The target is RimM, a ribosome maturation factor. Its site combines strands bearing hydrophobic and acidic side chains with the neighboring loops.

Target sequence: MNSQAPHSYGFYLNQPLSELQTNNPESPDSLVVVGIILGSHGVYGELRIRVLSDVPHRFDQGETLYLASQPFRILSSSKGRSDNLILKLQGIDTPGAARDVVGQELSCRADSAPALPENEYFHYQLMGLQVITEEGEPLGRIAEIIITGSNDVYVVSGPDGEILLPALSQVVLQVNLEAGTMVVRLMDGLR

Starting minibinder: SHYPNSAFARIKDDKVHILFIYEGKEYPYVVVPDNIDELKRDPDAFHMFLVGFLQEFRKEMKQ

Predicted starting complex, target first:
């Protein structure tokens, strides 16, 4: 068991309401919430889901859903009452495993690339940007973007190793794609 | 199967349950932070907590 950091950081249970969607394999992953896990059903780890999407075929057998951004193939899907479905996901095979995910959101990949909203960027646009503090200190270049259930995490590779930066408005102050730069504010616990 | 590197967390029973996907493998953790009440009420604080824990995890994986 790894130890945790000695001081506290922010806490997320909810995703931002405005998420980018994409179906381009070279673009950053973009997920849209399509359901909420209400409970365990049956003895094989089936899930009772409140459906939040009207898009046809989204819950068909063989389709992939994301739970905490991890992919799960739908092995079976049957209608329940009202807006509910009973889903069997590959890899969630016991009532205990099903209960462990109650209350979590199910997502899917976007069907198309959305128009860029203000201050949001696709991952491929951010890869390789030079990251500079608001004081002008260069930290390195974006080498990786880590997906979470909420804001992304930028891995900045520099001469002193890597620094992980949350994609929060109080941290990412400016992105200039033409100049190839990102201006950030370092906060306690980000190193 | 190849999965993207990912970092997820939620609170259950006053514990933070964390799942990292790193180079195709799952690394689950359960931690009990001293300030769980702050993490429950402040999404940005919780995200920063996850980032800090992920940074320590990645330091260990690179050593």
């Amino acid at each position: 068991m790894n130890s945790q950091a000695p001081h506290s950081y922010g806490f997320y249970l909810n995703q931002p309401l405005s998420e980018l969607q994409t179906n381009n394999p070279e673009s950053p992953d973009s997920l849209v919430v399509v359901g909420i896990i209400l409970g365990s059903h049956g003895v094989y780890g089936e899930l009772r889901i409140r459906v939040l999407s009207d898009v046809p075929h989204r819950f068909d057998q063989g389709e992939t859903l994301y739970l905490a951004s991890q992919p799960f193939r739908i092995l079976s899907s049957s209608k329940g009452r009202s807006d509910n479905l009973i889903l069997k996901l590959q890899g969630i095979d016991t009532p205990g495993a099903a209960r462990d995910v109650v209350g979590q959101e199910l997502s899917c990949r976007a069907d198309s690339a959305p128009a860029l909203p203000e201050n949001e960027y696709f991952h491929y646009q951010l890869m390789g940007l030079q990251v500079i503090t608001e004081e002008g200190e260069p930290l390195g270049r974006i080498a990786e973007i880590i997906i979470t259930g909420s804001n992304d995490v930028y891995v900045v590779s520099g001469p002193d190793g890597e620094i992980l930066l949350p994609a929060l408005s109080q941290v990412v102050l400016q992105v200039n794609l033409e100049a190839g730069t990102m201006v950030v504010r370092l906060m306690d616990g980000l190193r | 199967s190849h999965y993207p590197n990912s970092a997820f967390a939620r609170i259950k029973d006053d514990k933070v349950h964390i799942l990292f996907i790193y180079e195709g493998k799952e690394y689950p953790y359960v931690v009990v932070p001293d300030n769980i009440d702050e993490l429950k009420r402040d999404p940005d604080a919780f995200h920063m907590f996850l980032v800090g824990f992920l940074q320590e995890f990645r330091k260990e994986m690179k050593q």

All structures and binding outcomes here are computed, not measured. Residues numbered above 63 are the target's; lower numbers are the binder's unless stated otherwise.

Initially, the binder's Asn5 and Ala7 form backbone hydrogen bonds with Ile147. Its second helix lies across Leu164, Pro166 and Leu168, and Arg58 forms salt bridges with Glu144 and Glu162. This design begins as the running best, on which each variant is built and against which it is judged.

Should I worry about mutating asparagine 5 to leucine, aspartate 42 to arginine, glutamine 55 to valine and phenylalanine 57 to lysine?

Result: Yes, binding is predicted to worsen greatly. No reliable pose emerges. Leucine and valine cannot make the side-chain hydrogen bonds that joined Asn5 to Glu144 and Gln55 to the Leu164 backbone, which may contribute.

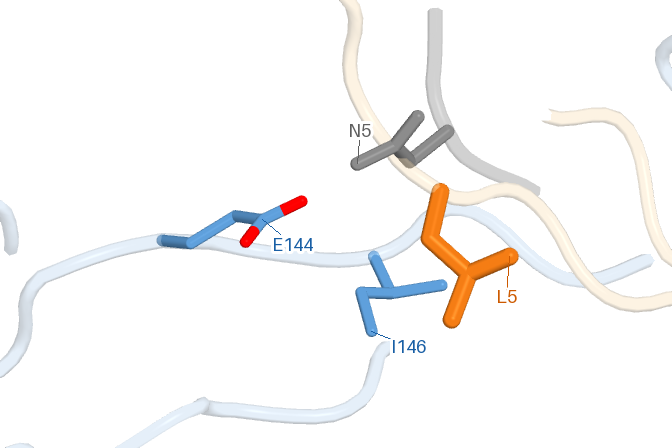
Asparagine 5 to leucine on the earlier pose, with the old side chain gray, the new orange, and target Glu144 and Ile146 blue. Only one of the repeated predictions is pictured each time, with dashes for its possible hydrogen bonds; the text counts only contacts that most of the models share.

What would you expect isoleucine 21 to valine and aspartate 34 to asparagine to do to binding?

Result: Probably nothing, the prediction suggests. Ile21, in the second strand, only grazed Gln70, and loop position 34 makes no lasting target contact either way.

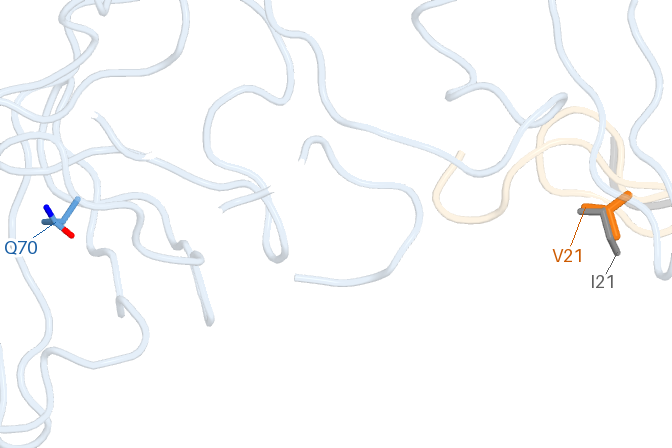
Isoleucine 21 to valine, with target Gln70.

Does the variant with isoleucine 11 to methionine and leucine 39 to methionine gain or lose affinity?

Result: Neither; predicted affinity is about unchanged. These positions, in the first strand and first helix, stay hydrophobic and hold no steady contact with the target.

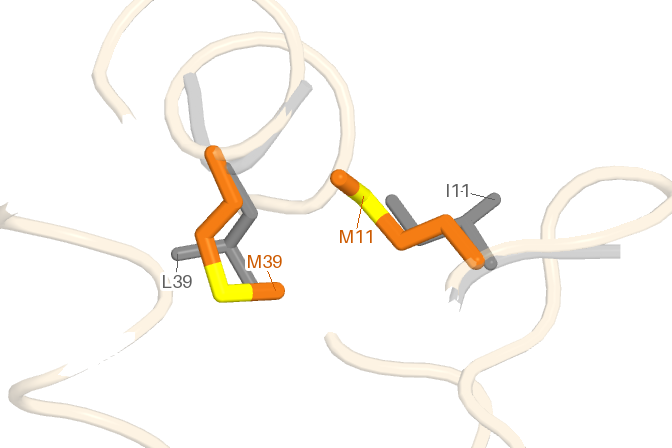
Leucine 39 and isoleucine 11 to methionine, with no target residue close enough to draw.

Might proline 4 to glutamine, phenylalanine 8 to tyrosine, histidine 47 to methionine and glycine 52 to glutamine wreck binding?

Result: No, they are predicted to enhance it, and this becomes the running best. Loop residue Gln4 keeps proline's contact with Ile147 and adds a hydrogen bond to the Ile145 backbone. In the second helix, Met47 gives up histidine's hydrogen bond but still lies against Asn151, Pro166 and Leu168, a largely nonpolar patch that may suit it. Tyr8 stays on Thr148, and Gln52 brushes Asp188 and Gly189. No single mutation can be credited.

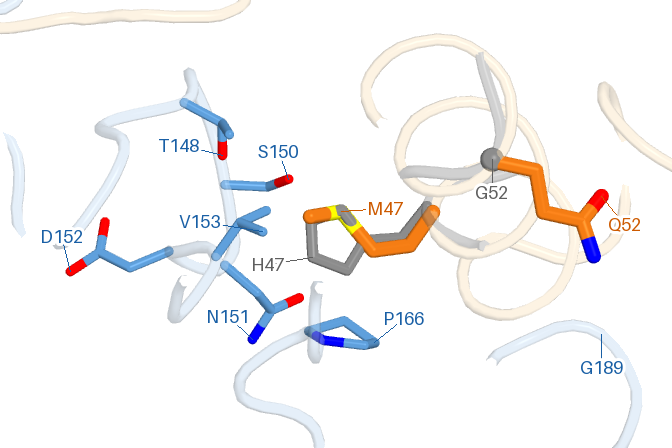
Histidine 47 to methionine and glycine 52 to glutamine, with target Asn151, Pro166 and Gly189.

How would you expect alanine 7 to glycine, glutamate 26 to aspartate, valine 51 to isoleucine and arginine 58 to leucine to affect binding?

Result: They are predicted to weaken it sharply. The binder cannot be placed with confidence. Leucine cannot replace Arg58's salt bridges to Glu144 and Glu162, a plausible cause, though the other mutations may matter too.

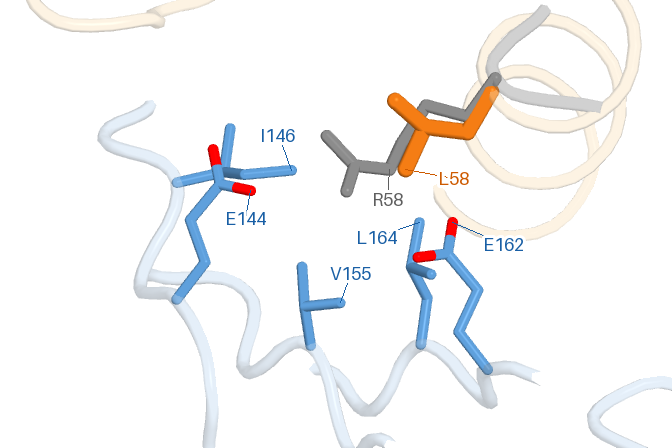
Arginine 58 to leucine on the earlier pose, with target Glu144, Glu162 and Leu164.

Is affinity gained or lost with glutamate 26 to leucine, aspartate 44 to glycine, leucine 54 to phenylalanine and glutamine 55 to glutamate?

Result: Much predicted affinity is lost. Without a dependable pose, the reasons are inferred: glycine removes the side chain that bonded to Gln170, and glutamate cannot donate Gln55's hydrogen bond to the Leu164 backbone.

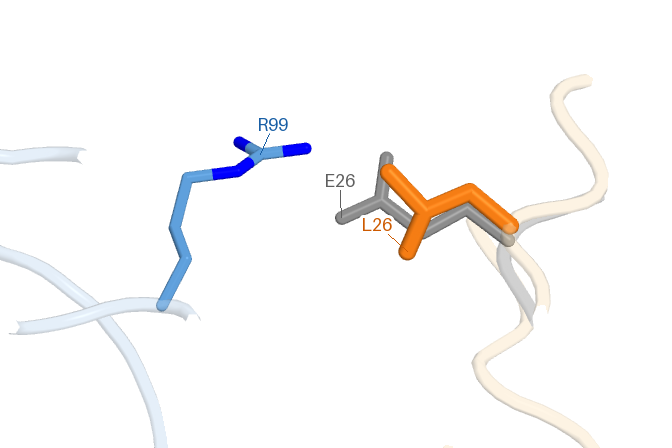
Glutamate 26 to leucine on the earlier pose, with target Arg99.

Should I be concerned about asparagine 5 to valine and serine 6 to valine?

Result: Yes, binding is predicted to be far worse. Both positions still meet Ile147, but Val5 cannot hydrogen bond to Glu144 and rests on Ile146 instead. Gln4 also loses its bond to Ile145, suggesting that hydrophobic contact poorly replaces this loop's polar links.

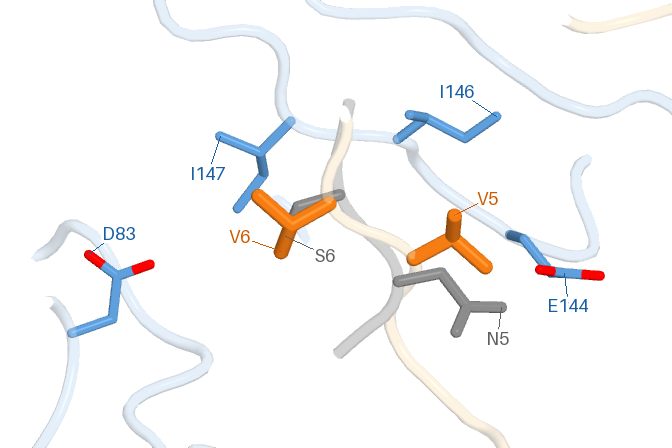
Asparagine 5 and serine 6 to valine, with target Glu144, Ile146 and Ile147.

What, if anything, should serine 6 to lysine and phenylalanine 46 to leucine do to binding?

Result: They are expected to strengthen it, and both join the running best. Lys6, in the first strand, lies against Ile147 as serine did, while position 46 has no stable target contact before or after. Met47 gains contact with Thr148 as the pose shifts, but the contacts do not clearly explain the improvement.

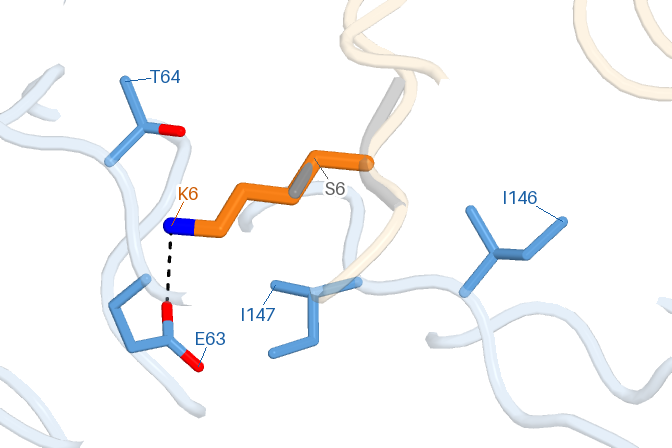
Serine 6 to lysine, with target Glu63, Thr64, Ile146 and Ile147.

Does affinity rise or fall with phenylalanine 20 to valine and methionine 48 to isoleucine?

Result: Predicted affinity rises, and both mutations are carried forward. Helix position 48 trades the target's Tyr9, Pro166 and Leu190 for Leu168 and Met187. Branched isoleucine may fit that hydrophobic pair well, although Val20, off the interface in the second strand, could act through the fold.

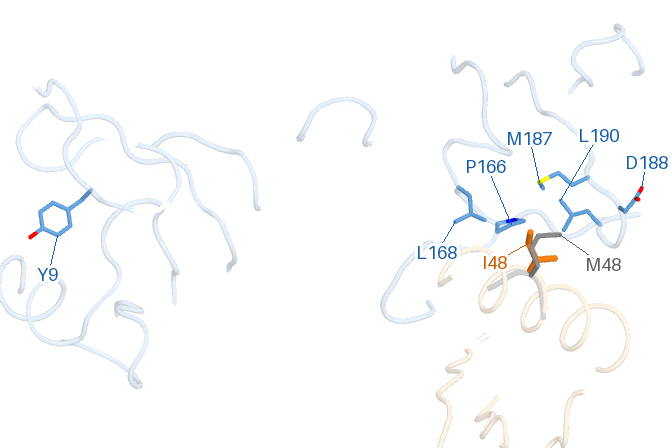
Methionine 48 to isoleucine, with target Pro166, Leu168, Met187 and Leu190.

Could methionine 47 to tryptophan and leucine 50 to glutamine spoil binding?

Result: Yes, a large loss is predicted. Trp47 meets Ser150 in place of Asn151 and Leu168, and Gln50 only skims Thr148, where leucine was seated. Excess bulk at one helix position and polarity at the other may be responsible.

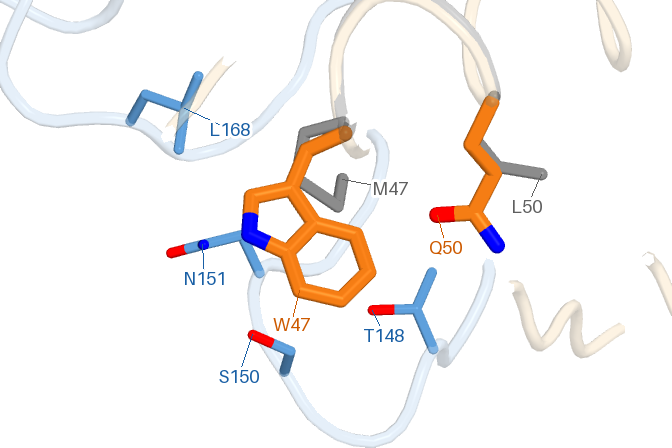
Methionine 47 to tryptophan and leucine 50 to glutamine, with target Thr148, Ser150, Asn151 and Leu168.

What would you expect from alanine 7 to isoleucine and glutamine 52 to arginine?

Result: Weaker binding is predicted. Ile7 keeps the backbone bond to Ile147 and reaches Thr148, while Arg52 stays on Gly189 and adds a bond to the Asp188 backbone. Leu50 loses Thr148, however, so isoleucine may be displacing a useful contact.

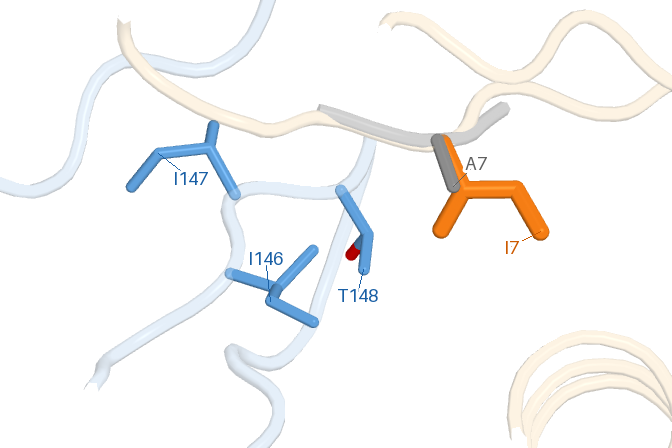
Alanine 7 to isoleucine, with target Ile146, Ile147 and Thr148.

Does the variant with tyrosine 8 to phenylalanine and isoleucine 48 to phenylalanine gain or lose affinity?

Result: Neither; computed affinity stays about level. Phe8 keeps Thr148 and Gly149, so the hydroxyl seems dispensable. Phe48 adds Pro166, Gln170, Val171 and Leu190 to isoleucine's partners without evident benefit, and the running best stands.

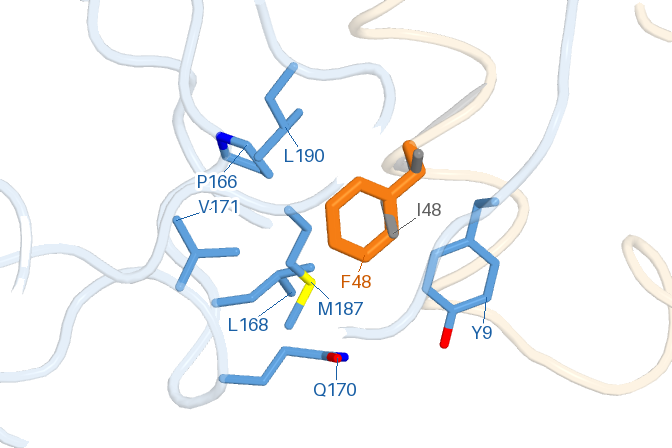
Isoleucine 48 to phenylalanine, with target Pro166, Leu168, Val171 and Met187.

Should I worry about lysine 6 to asparagine and arginine 58 to tyrosine?

Result: Yes, binding is predicted to worsen severely. Asn6 still touches Ile147. Tyr58 retains arginine's contacts with Ile146, Val155 and Leu164 and hydrogen bonds to Glu144, but the salt bridges vanish. This acidic patch probably needs a positive charge.

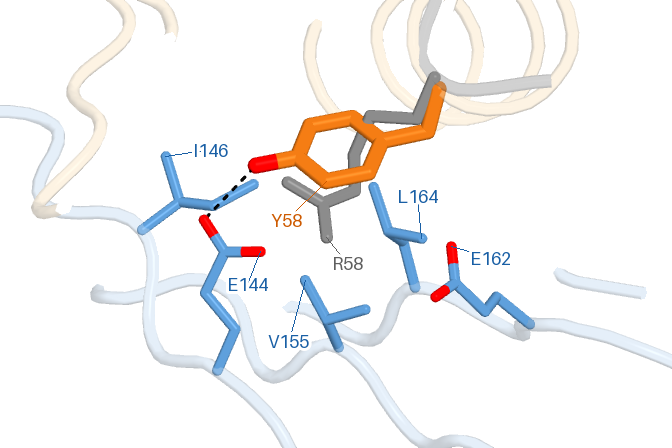
Arginine 58 to tyrosine, with target Glu144, Ile146, Val155, Glu162 and Leu164.

How should alanine 7 to glutamine and aspartate 44 to tryptophan affect binding?

Result: They are expected to weaken it greatly. Gln7 keeps the backbone bond. Trp44 spreads onto the target's Tyr9, Val171 and Met187 but lacks aspartate's hydrogen bond to Gln170. Ile48, Leu50 and Val51 all lose contacts, suggesting that added bulk unseats the helix.

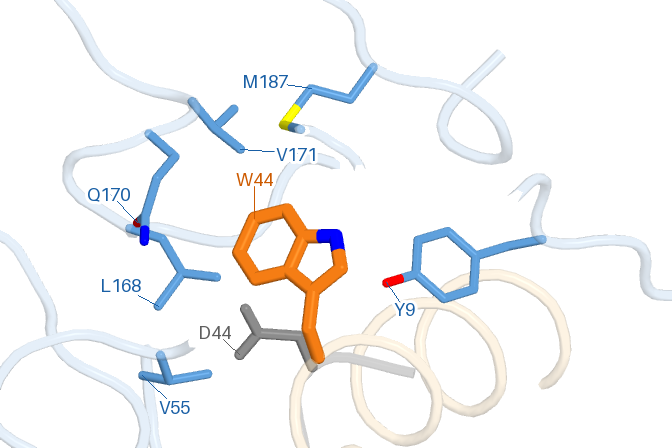
Aspartate 44 to tryptophan, with target Tyr9, Leu168, Gln170 and Met187.

Is affinity gained or lost with tyrosine 8 to leucine and methionine 47 to leucine?

Result: Neither; predicted affinity is similar, and the mutations are not kept. Leu8 holds Thr148 but not Gly149, while Leu47 keeps Asn151 and Leu168 and adds Pro166. A medium-sized hydrophobic side chain seems adequate at both positions.

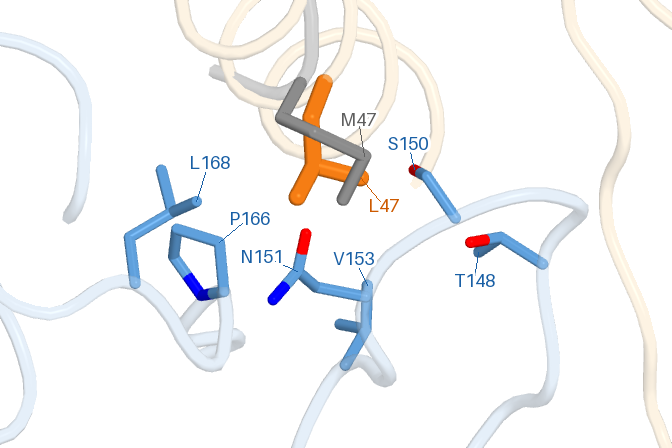
Methionine 47 to leucine, with target Asn151, Pro166 and Leu168.

Might lysine 6 to serine, aspartate 44 to glutamate, isoleucine 48 to methionine and leucine 50 to serine wreck binding?

Result: Yes, far weaker binding is predicted. Ser6 and Glu44 preserve the existing contacts, Met48 swaps Met187 for Leu190, and small, polar Ser50 loses Thr148. That loss may matter, but the variant also reverses mutations from earlier gains at positions 6 and 48.

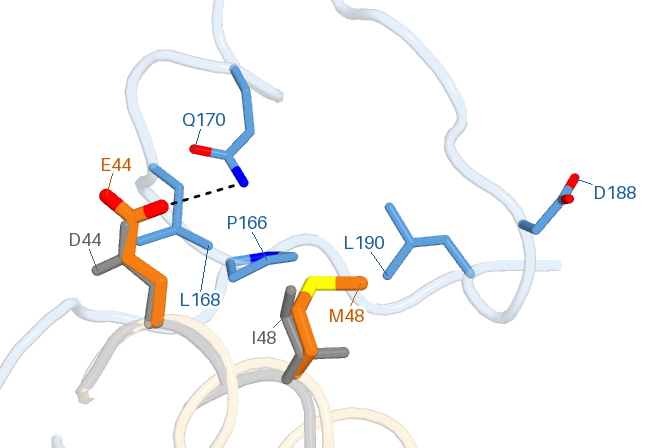
Isoleucine 48 to methionine and aspartate 44 to glutamate, with target Leu168, Gln170 and Leu190.

What would you expect from asparagine 5 to methionine, alanine 7 to proline, aspartate 44 to histidine and methionine 47 to valine?

Result: Modelled binding weakens drastically. Positions 5 and 7 lose their backbone bonds to Ile147, and the hydrogen bonds from Asn5 to Glu144 and Gln4 to Ile145 disappear. Proline has no backbone amide hydrogen and probably disrupts the pairing. His44 keeps aspartate's contacts, while the shorter Val47 loses Leu168.

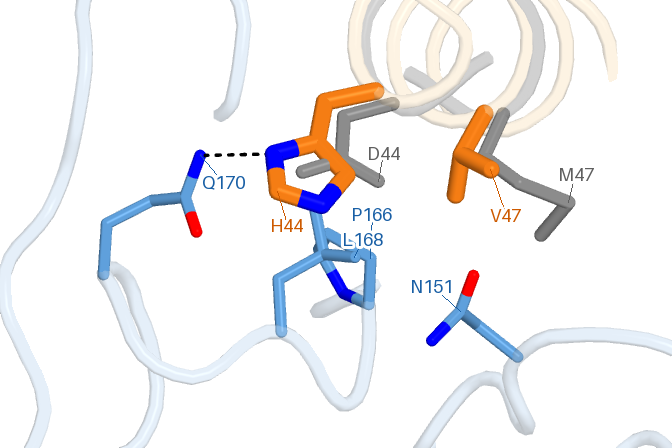
Methionine 47 to valine and aspartate 44 to histidine, with target Asn151, Leu168 and Gln170.

Does affinity rise or fall with glutamine 4 to arginine and methionine 47 to phenylalanine?

Result: Predicted affinity falls. Arg4 keeps glutamine's contacts and adds a hydrogen bond to His123, and Phe47 adds Val153 and Pro166. Yet Asp44 loses its bond to Gln170, perhaps because the rigid ring nudges the helix.

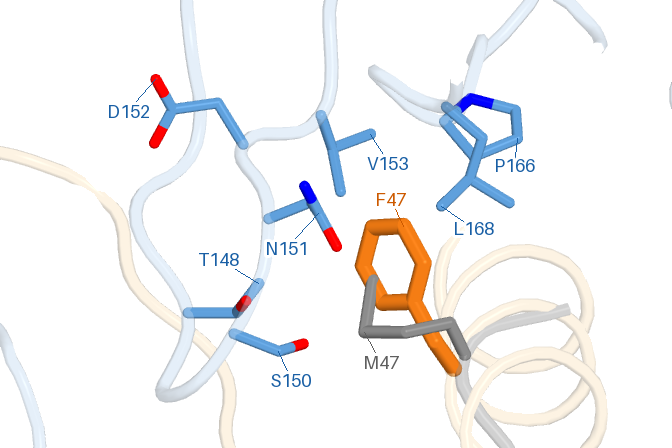
Methionine 47 to phenylalanine, with target Asn151, Val153, Pro166 and Leu168.

The overall best design carries Gln4, Lys6, Tyr8, Val20, Leu46, Met47, Ile48 and Gln52. It is predicted to bind far better than the start, with a confidently modelled interface.

Final sequence: SHYQNKAYARIKDDKVHILVIYEGKEYPYVVVPDNIDELKRDPDALMIFLVQFLQEFRKEMKQ

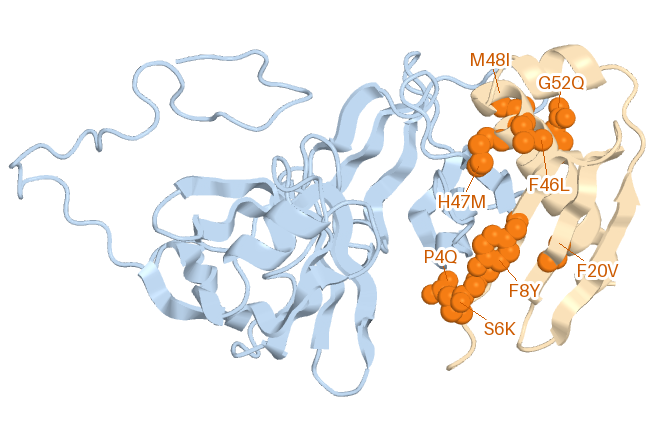
The final complex, with the target pale blue, the binder pale orange and side chains that differ from the start as orange spheres.

The predictions favor a binder that pairs its backbone with Ile147 and lays a helix across the adjacent hydrophobic surface. Because the mutations came in groups, each position's preference is an inference.

Along the pairing segment, they favor glutamine at 4 and asparagine at 5 for hydrogen bonds to Ile145 and Glu144, lysine at 6, and small alanine at 7. Position 8 accepts an aromatic residue or leucine.

Along the helix, they favor aspartate at 44 facing Gln170, methionine or leucine at 47, isoleucine or phenylalanine at 48, and leucine at 50 against Thr148. Val51 covers Val153, Leu164 and Pro166, Gln55 bonds to the target's backbone, and Arg58, supported by Lys62, supplies positive charge to the acidic patch.

They disfavor removing that charge, replacing Asn5 or Gln55 with side chains that cannot donate hydrogen bonds, putting proline or larger residues at 7, making position 50 polar, and placing large aromatic rings at 44 or 47. Extra contacts seem not to help when they cost the existing ones.